# A nanobody against a RelE/ParE family toxin

The target was a RelE/ParE family toxin from a type II toxin-antitoxin system of Corynebacterium variabile. The site was a patch of loops and strands mixing acidic and aromatic side chains.

Target sequence: MRFAQQDLKEYWLGGRLPRRVPPELRKRLSMKLATLAAVTSLEQLRIPPSNNLEKLRGDWDGYFSIRANQKYRIVFRWTEEGADDVDIIDYH

Starting nanobody: QVQLQESGGGLVQAGGSLRLSCAASGHTYNLSAVGWFRQAPGKEREFVGAIILRTGSTSYADSVKDRFTISRDNAKNTVYLEMNNLKPEDTAVYYCAARDHNTGSTYSEEDFEYWGQGTQVTVSS

Predicted structure:
Amino acid sequence: MRFAQQDLKEYWLGGRLPRRVPPELRKRLSMKLATLAAVTSLEQLRIPPSNNLEKLRGDWDGYFSIRANQKYRIVFRWTEEGADDVDIIDYH
Amino acid sequence: QVQLQESGGGLVQAGGSLRLSCAASGHTYNLSAVGWFRQAPGKEREFVGAIILRTGSTSYADSVKDRFTISRDNAKNTVYLEMNNLKPEDTAVYYCAARDHNTGSTYSEEDFEYWGQGTQVTVSS
Repeated sequence: MRFAQQDLKEYWLGGRLPRRVPPELRKRLSMKLATLAAVTSLEQLRIPPSNNLEKLRGDWDGYFSIRANQKYRIVFRWTEEGADDVDIIDYH
Repeated sequence: QVQLQESGGGLVQAGGSLRLSCAASGHTYNLSAVGWFRQAPGKEREFVGAIILRTGSTSYADSVKDRFTISRDNAKNTVYLEMNNLKPEDTAVYYCAARDHNTGSTYSEEDFEYWGQGTQVTVSS
């Protein structure tokens, strides 16, 4: 699993929560990242349905997202090696 | 909040080259695209070109295609407009603009949320 930005990569490796991420999302971000690292197919992300797996368009063409909450999404590309270019963004 | 500052404008002879910079600061994490626009005296501001930050994909107005190139410096939050084979009709104030994200994206001015103050480019014959 590869990350778009260094701050999220460092968090995944045991570092600080990125300052751009609300503290209340810490636990959910970690759980969603662990799920992304563990799944072997994109379809596995449809469970639970609250992930709301979407193929993005426009400026995000070629990306997928799952929800972290109503405002934040985890965005990524899907490759044979798993999730790539992983990031969390304020998607409102 | 995102702040944009253009630099690199000036006077150049026809056939010459110039590189503009657009430096972004503030909450830049969610920026999805940077565009360049220009406005000549007495004319409406027009689209020049844009780059999609996540993919590196570029688009250009027909009038500047093959002469202008947009690139970015990943480390410096900076987008460049390289202008080659400049013509007197390229004379304008050049603006950079940015947006956070847009799933139905266009290159109309209303789709860009943040704007720089502009830099003058003058091409003499």

The structures and binding effects described here were all predicted by a model, and experiments might show otherwise. Numbering runs sequentially along each chain, without an antibody scheme.

At the start, Y29 and N30 of CDR1 lay against toxin R20 and D90. In CDR2, R54 reached toxin D87, and in CDR3, H101 met toxin Y91. Nanobody S32, I52 and R99 gathered around toxin D59. Each variant made swaps in the parent, the best nanobody up to that point.

## CDR2 and the surface around toxin Y63

The first variant was T55Y+N102K. T55 had grazed toxin D61, Y63 and R77, and N102 in CDR3 had brushed toxin G58 and D59. The pair was predicted to bind worse and was dropped. It could not be placed reliably on the toxin; perhaps one of the larger side chains lacked room.

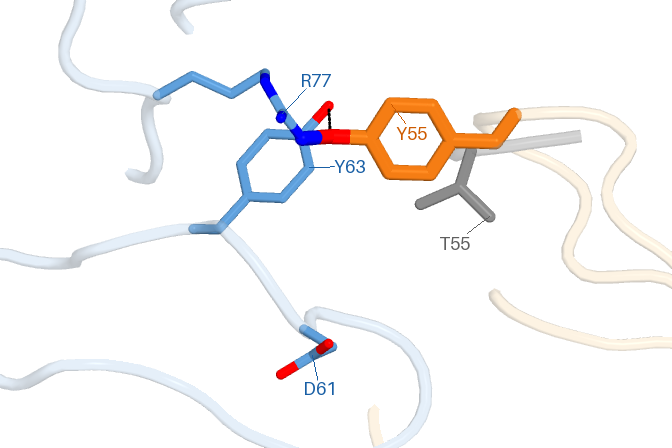
T55Y near toxin D61, Y63 and R77, with the old side chain gray, the new one orange and toxin residues blue. In every panel, a dashed line is a polar contact in that particular model; a bond that most other predictions lack is treated as absent in the text.

R54E+N102Q lengthened residue 102 and reversed the charge of R54, which had rested on toxin W60 and Y63 and formed a salt bridge with D87. The calculation disfavored it, giving no dependable pose. Facing an aspartate with a glutamate was the likelier problem, though neither swap was tested alone.

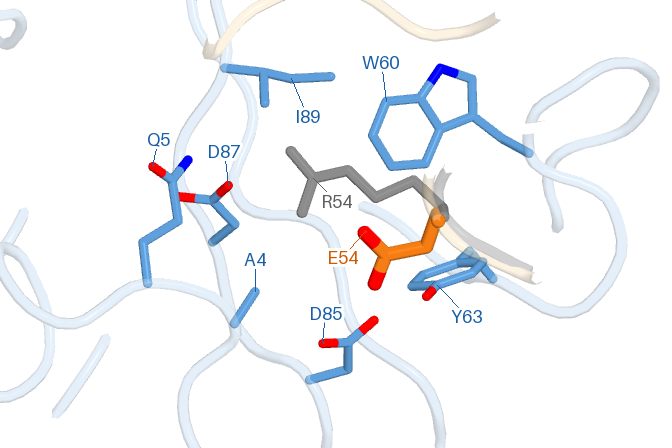
R54E laid onto the parent's pose, near toxin W60, Y63, D85 and D87.

## CDR3 and the patch at toxin Y91

In H101F+T103Q, the old histidine had touched only toxin Y91, and the threonine had no lasting contact. This variant was expected to enhance affinity and became the parent. F101 nestled among toxin L56, W60, I89 and Y91, while Q103 lay along toxin R57 and hydrogen-bonded to its backbone and to Y91. A nonpolar ring probably suited that hydrophobic patch, and glutamine offered more reach than threonine. Either could have driven the gain.

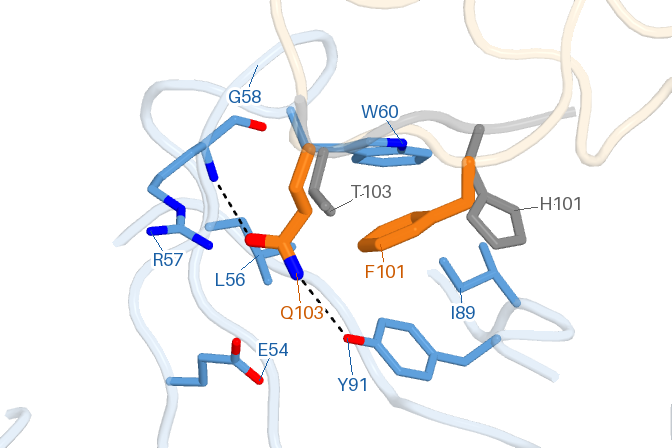
H101F+T103Q with toxin L56, R57, W60, I89 and Y91.

## Around toxin D59 and W60

I52F+S105D replaced an isoleucine that had leaned on toxin D59 and a CDR3 serine that had skimmed toxin G58. Predicted binding diminished sharply, and the parent stayed. With no trustworthy pose, the effects of added bulk and added charge could not be separated.

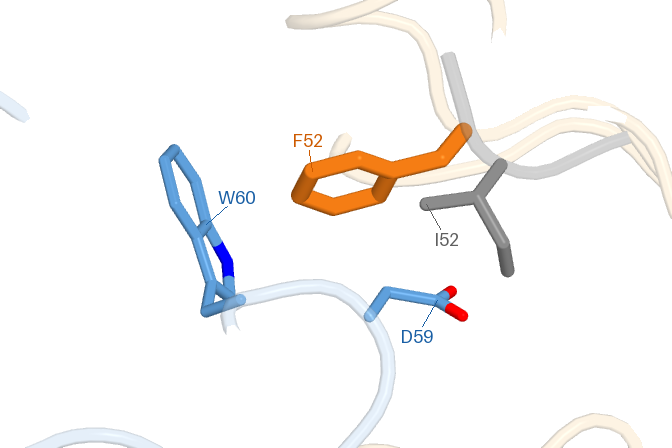
I52F beside toxin D59 and W60.

I52F+Y107W paired the same CDR2 swap with a change to a CDR3 tyrosine that had no stable contact. It was predicted to bind much worse, again without a clear placement. The shared phenylalanine may have fitted poorly in this parent, but its partner swaps were also possible causes.

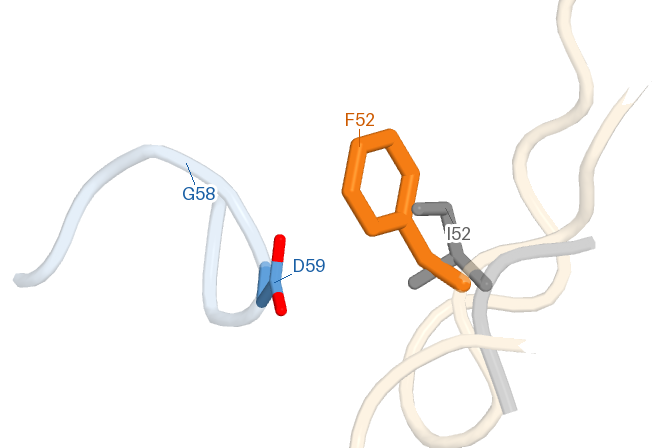
I52F beside toxin G58 and D59.

Next came A33V+R54Y. A33 in CDR1 had only just reached toxin D59, while R54 still lay on toxin W60 and Y63 and paired with D87. The calculation strongly disfavored this variant and left its pose uncertain. Tyrosine cannot supply the salt bridge, a plausible cost, and branched valine may have crowded D59.

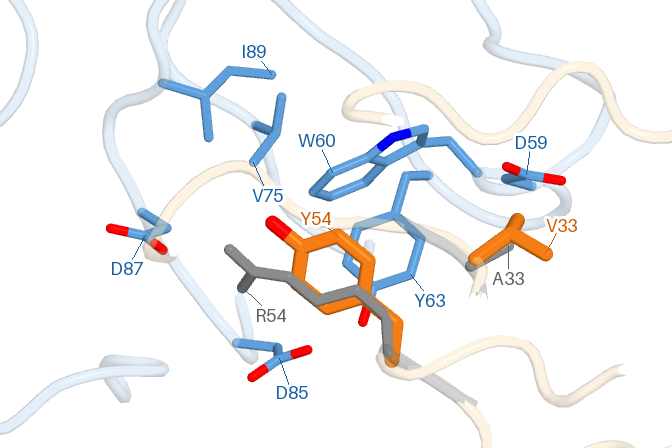
A33V+R54Y laid onto the parent's pose, near toxin D59, W60, Y63 and D87.

R54L+N102D changed that arginine along with N102, whose backbone now hydrogen-bonded to the backbone of toxin D59. It was expected to reduce affinity greatly, and no convincing complex emerged. Removing a positive charge while adding a negative one probably sat badly with the toxin's aspartates.

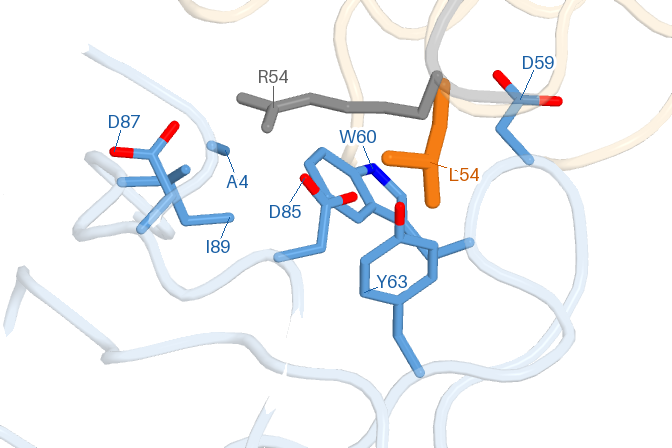
R54L laid onto the parent's pose, near toxin W60, Y63 and D87.

In T55P+R99Y, the threonine had made glancing contact with toxin R77, and the CDR3 arginine had formed a salt bridge with toxin D59. Binding was predicted to be far worse, so this too was set aside. The pose was unresolved, but loss of the charge pair or a proline distorting CDR2 could account for the result.

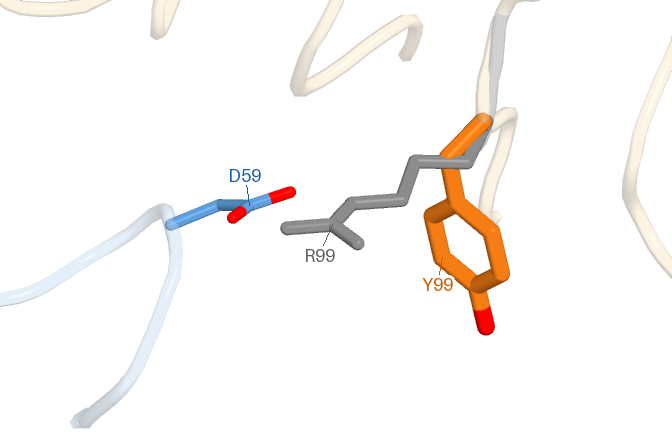
R99Y laid onto the parent's pose, beside toxin D59.

A33N+I52F altered two neighbors of toxin D59, the alanine at its fringe and the isoleucine pressed against it. The combination was predicted to boost binding and was carried forward. N33 hydrogen-bonded to D59, and F52 covered both D59 and toxin W60. Nanobody S32 gave up its packing and moved its hydrogen bond from D59 to W60, Y107 gained one to D59, and Y29 gained a backbone hydrogen bond with toxin Q5. Since I52F had appeared in two disfavored variants, the ring may have needed this rearranged network, or N33 may have supplied the benefit itself.

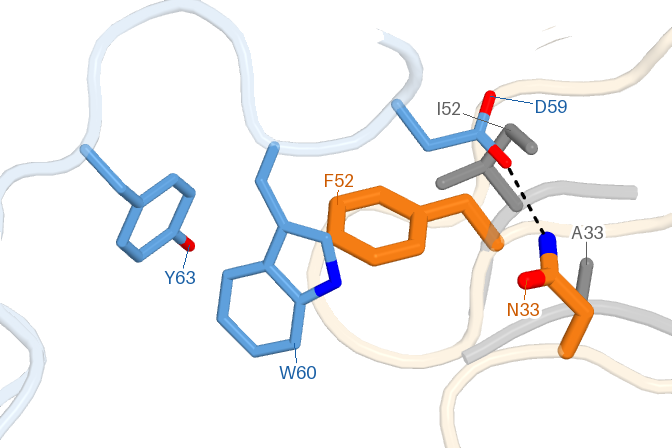
A33N+I52F with toxin D59, W60 and Y63.

## The loop from toxin L56 to W60

F52G+Q103F removed the ring lying over toxin D59 and W60, and replaced a glutamine that had touched toxin L56 and hydrogen-bonded to Y91 and the backbone of R57 and G58. It was heavily disfavored by the calculation, with no reliable pose. Glycine presumably left a gap, and phenylalanine could not reproduce the amide's hydrogen bonds.

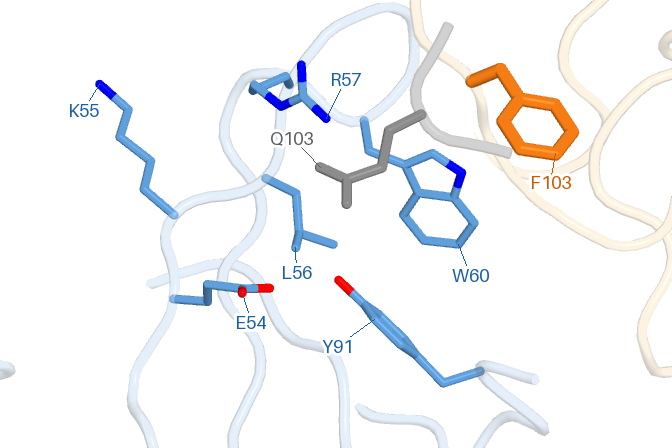
Q103F laid onto the parent's pose, near toxin L56, R57 and Y91.

At the same two contacts, F52I+Q103E restored isoleucine and turned the amide into an acid. A large reduction in affinity was expected, and the parent was retained. No firm placement was found. Glutamate has glutamine's shape but cannot donate a hydrogen bond when charged, which may have mattered alongside the lost ring.

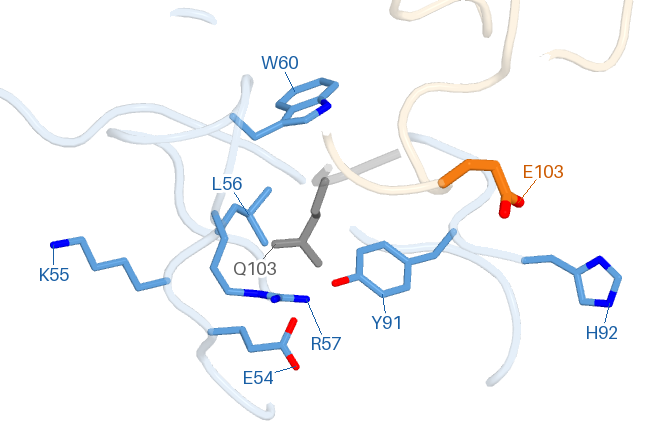
Q103E laid onto the parent's pose, near toxin L56, R57 and Y91.

## CDR1 and the rim of the interface

Y29E+Y107F replaced two tyrosines. Y29 had rested on toxin R20, with its backbone hydrogen bond to Q5, and Y107 had hydrogen-bonded to toxin D59. The variant was predicted to bind far worse and lacked a credible pose. Losing the hydroxyl at 107, the ring at 29 or both could explain this.

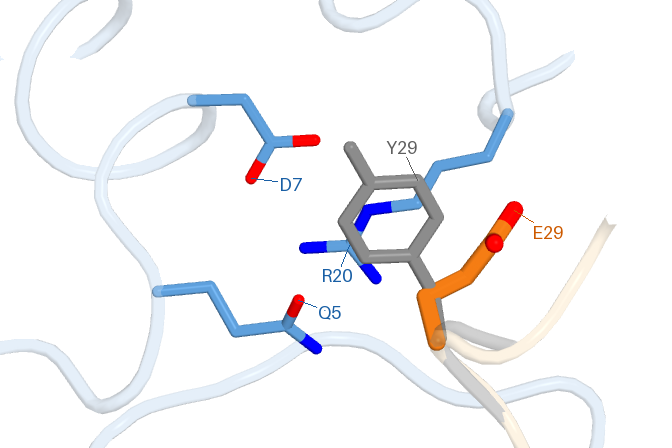
Y29E laid onto the parent's pose, near toxin Q5, D7 and R20.

S57K+S105D exchanged a CDR2 serine with no persistent contact and the CDR3 serine bordering toxin G58. The calculation favored it, making it the new parent. K57 only grazed toxin D59, and D105 stayed marginal at G58, so contacts did not explain the gain. Lysine may have added longer-range attraction to the acidic loop. S105D, earlier part of a disfavored pair, was evidently acceptable here.

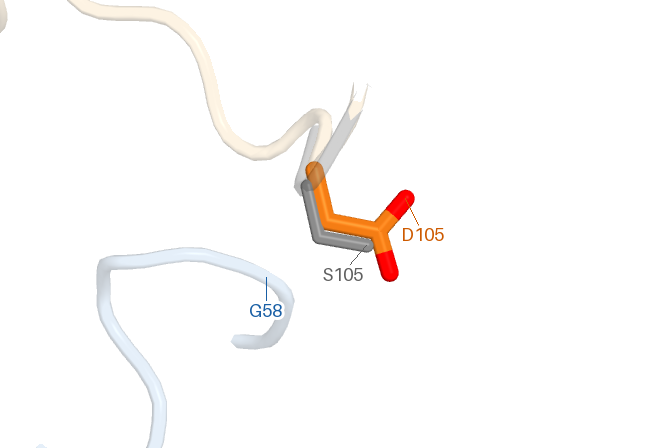
S105D beside toxin G58.

In Y29W+D111E, the tyrosine had lain against toxin Q5 and R20, while D111 in CDR3 had no regular partner. Predicted binding was about the same, and the parent stood. W29 kept R20 and reached toxin I89 and D90, but the Q5 contacts disappeared, as did a backbone hydrogen bond between nanobody N102 and toxin W60. Gains and losses may have cancelled.

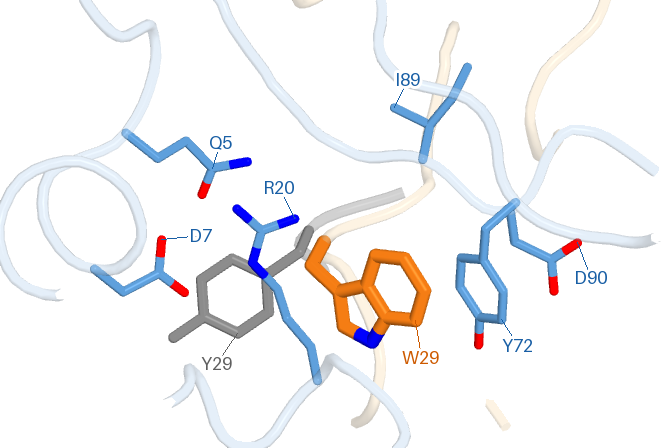
Y29W with toxin Q5, R20, I89 and D90.

Y29W+E110S combined that swap with a change to a CDR3 glutamate that had no steady hold on the toxin. Affinity was expected to stay essentially level, and the variant was not kept. Here W29 touched only toxin R20, suggesting that either aromatic ring could serve against the arginine.

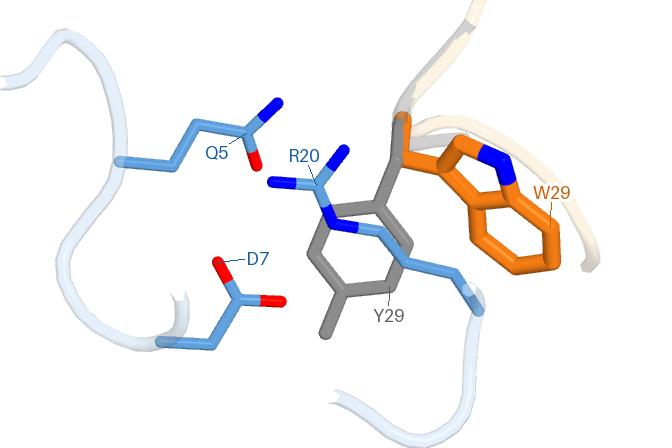
Y29W with toxin Q5, D7 and R20.

Y29W+T106D replaced the tyrosine once more, together with a CDR3 threonine lacking consistent contacts. The calculation had no real preference, so the parent remained. W29 met toxin R20 and I89, while D106 found no partner. The larger ring apparently offered no net advantage.

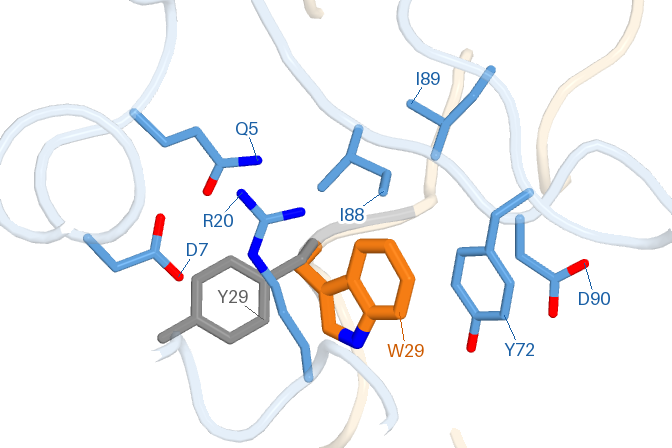
Y29W with toxin Q5, R20 and I89.

Y29H+R54P changed the same tyrosine and the arginine that had lain across toxin W60 and paired with D87. It was predicted to diminish binding severely and was discarded. H29 still touched R20, P54 touched W60, and nanobody T55 picked up toxin Y63. However, the salt bridge was gone, along with the hydrogen bonds from nanobody S32 and N102 to W60. Losing the arginine seemed the main cause, consistent with every other variant that replaced it.

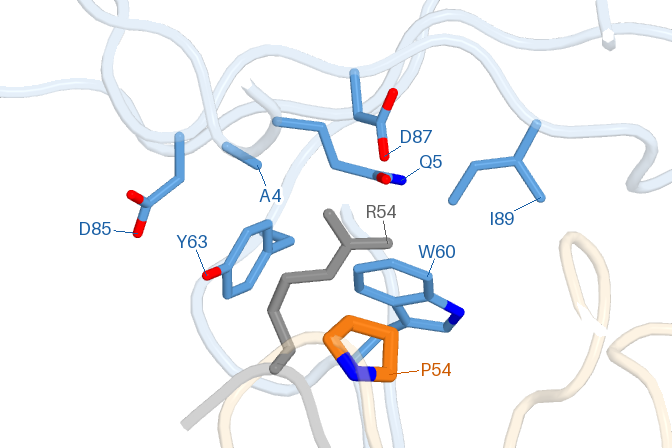
R54P with toxin W60, Y63 and D87.

G104S+E110S replaced a CDR3 glycine that had lightly touched toxin G58 and D59, plus the unengaged glutamate. This variant was predicted to bind better and was adopted. S104 remained peripheral and S110 made no lasting contact, although nanobody Y107 now packed against D59. E110S had brought no clear change alongside Y29W, so serine at 104 may have steadied the loop, but the contacts did not establish that.

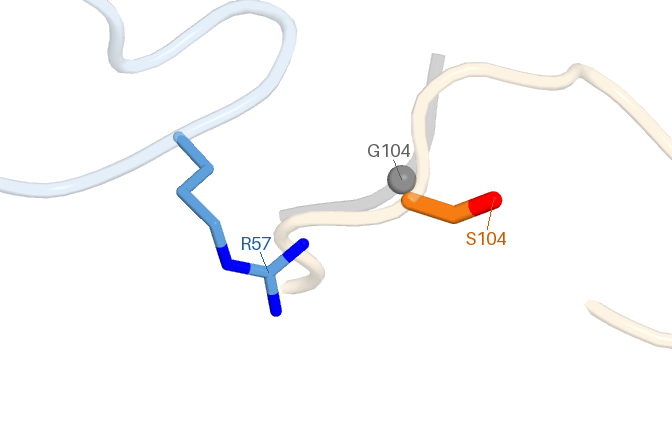
G104S near toxin R57.

## What the toxin wants from a binder

That last variant was the best overall and was predicted to bind far better than the starting nanobody. It carried A33N+I52F+S57K+H101F+T103Q+G104S+S105D+E110S.

Final sequence: QVQLQESGGGLVQAGGSLRLSCAASGHTYNLSNVGWFRQAPGKEREFVGAIFLRTGKTSYADSVKDRFTISRDNAKNTVYLEMNNLKPEDTAVYYCAARDFNQSDTYSESDFEYWGQGTQVTVSS

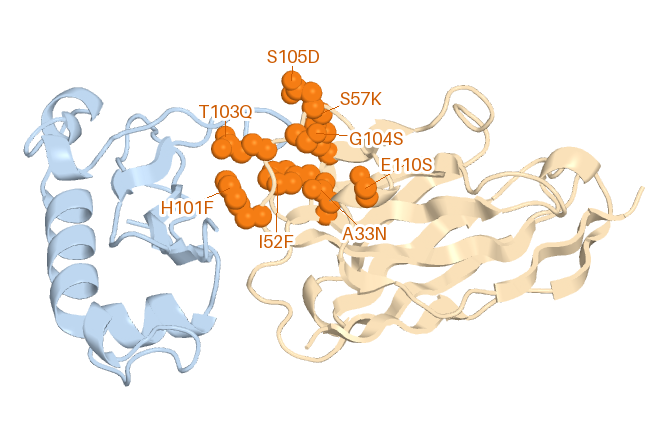
The final complex, with the toxin pale blue, the nanobody pale orange and side chains that differ from the start as orange spheres.

The predictions favored a binder that met the toxin's aspartates with positive charges and hydrogen-bond donors. Nanobody R54 paired with toxin D87, while R99, N33 and Y107 surrounded toxin D59. They also favored aromatic cover for the adjoining hydrophobic surface: F101 against toxin L56, W60, I89 and Y91, and F52, when accompanied by N33, against toxin D59, W60 and Y63.

A long, neutral amide at nanobody position 103 suited toxin Y91 and the R57 backbone. In CDR1, N30 held toxin D90, S32 rested on toxin W60, and either tyrosine or tryptophan served at position 29 against toxin R20. Nanobody positions 106, 110 and 111 tolerated the swaps tried.

The calculation argued against replacing R54 or R99, making 103 aromatic or acidic, shrinking F52 once N33 was present, or removing the Y29 ring together with the Y107 hydroxyl. Because the swaps came in pairs, these preferences for individual positions remained inferences, and the same swap could fare very differently with another partner or parent.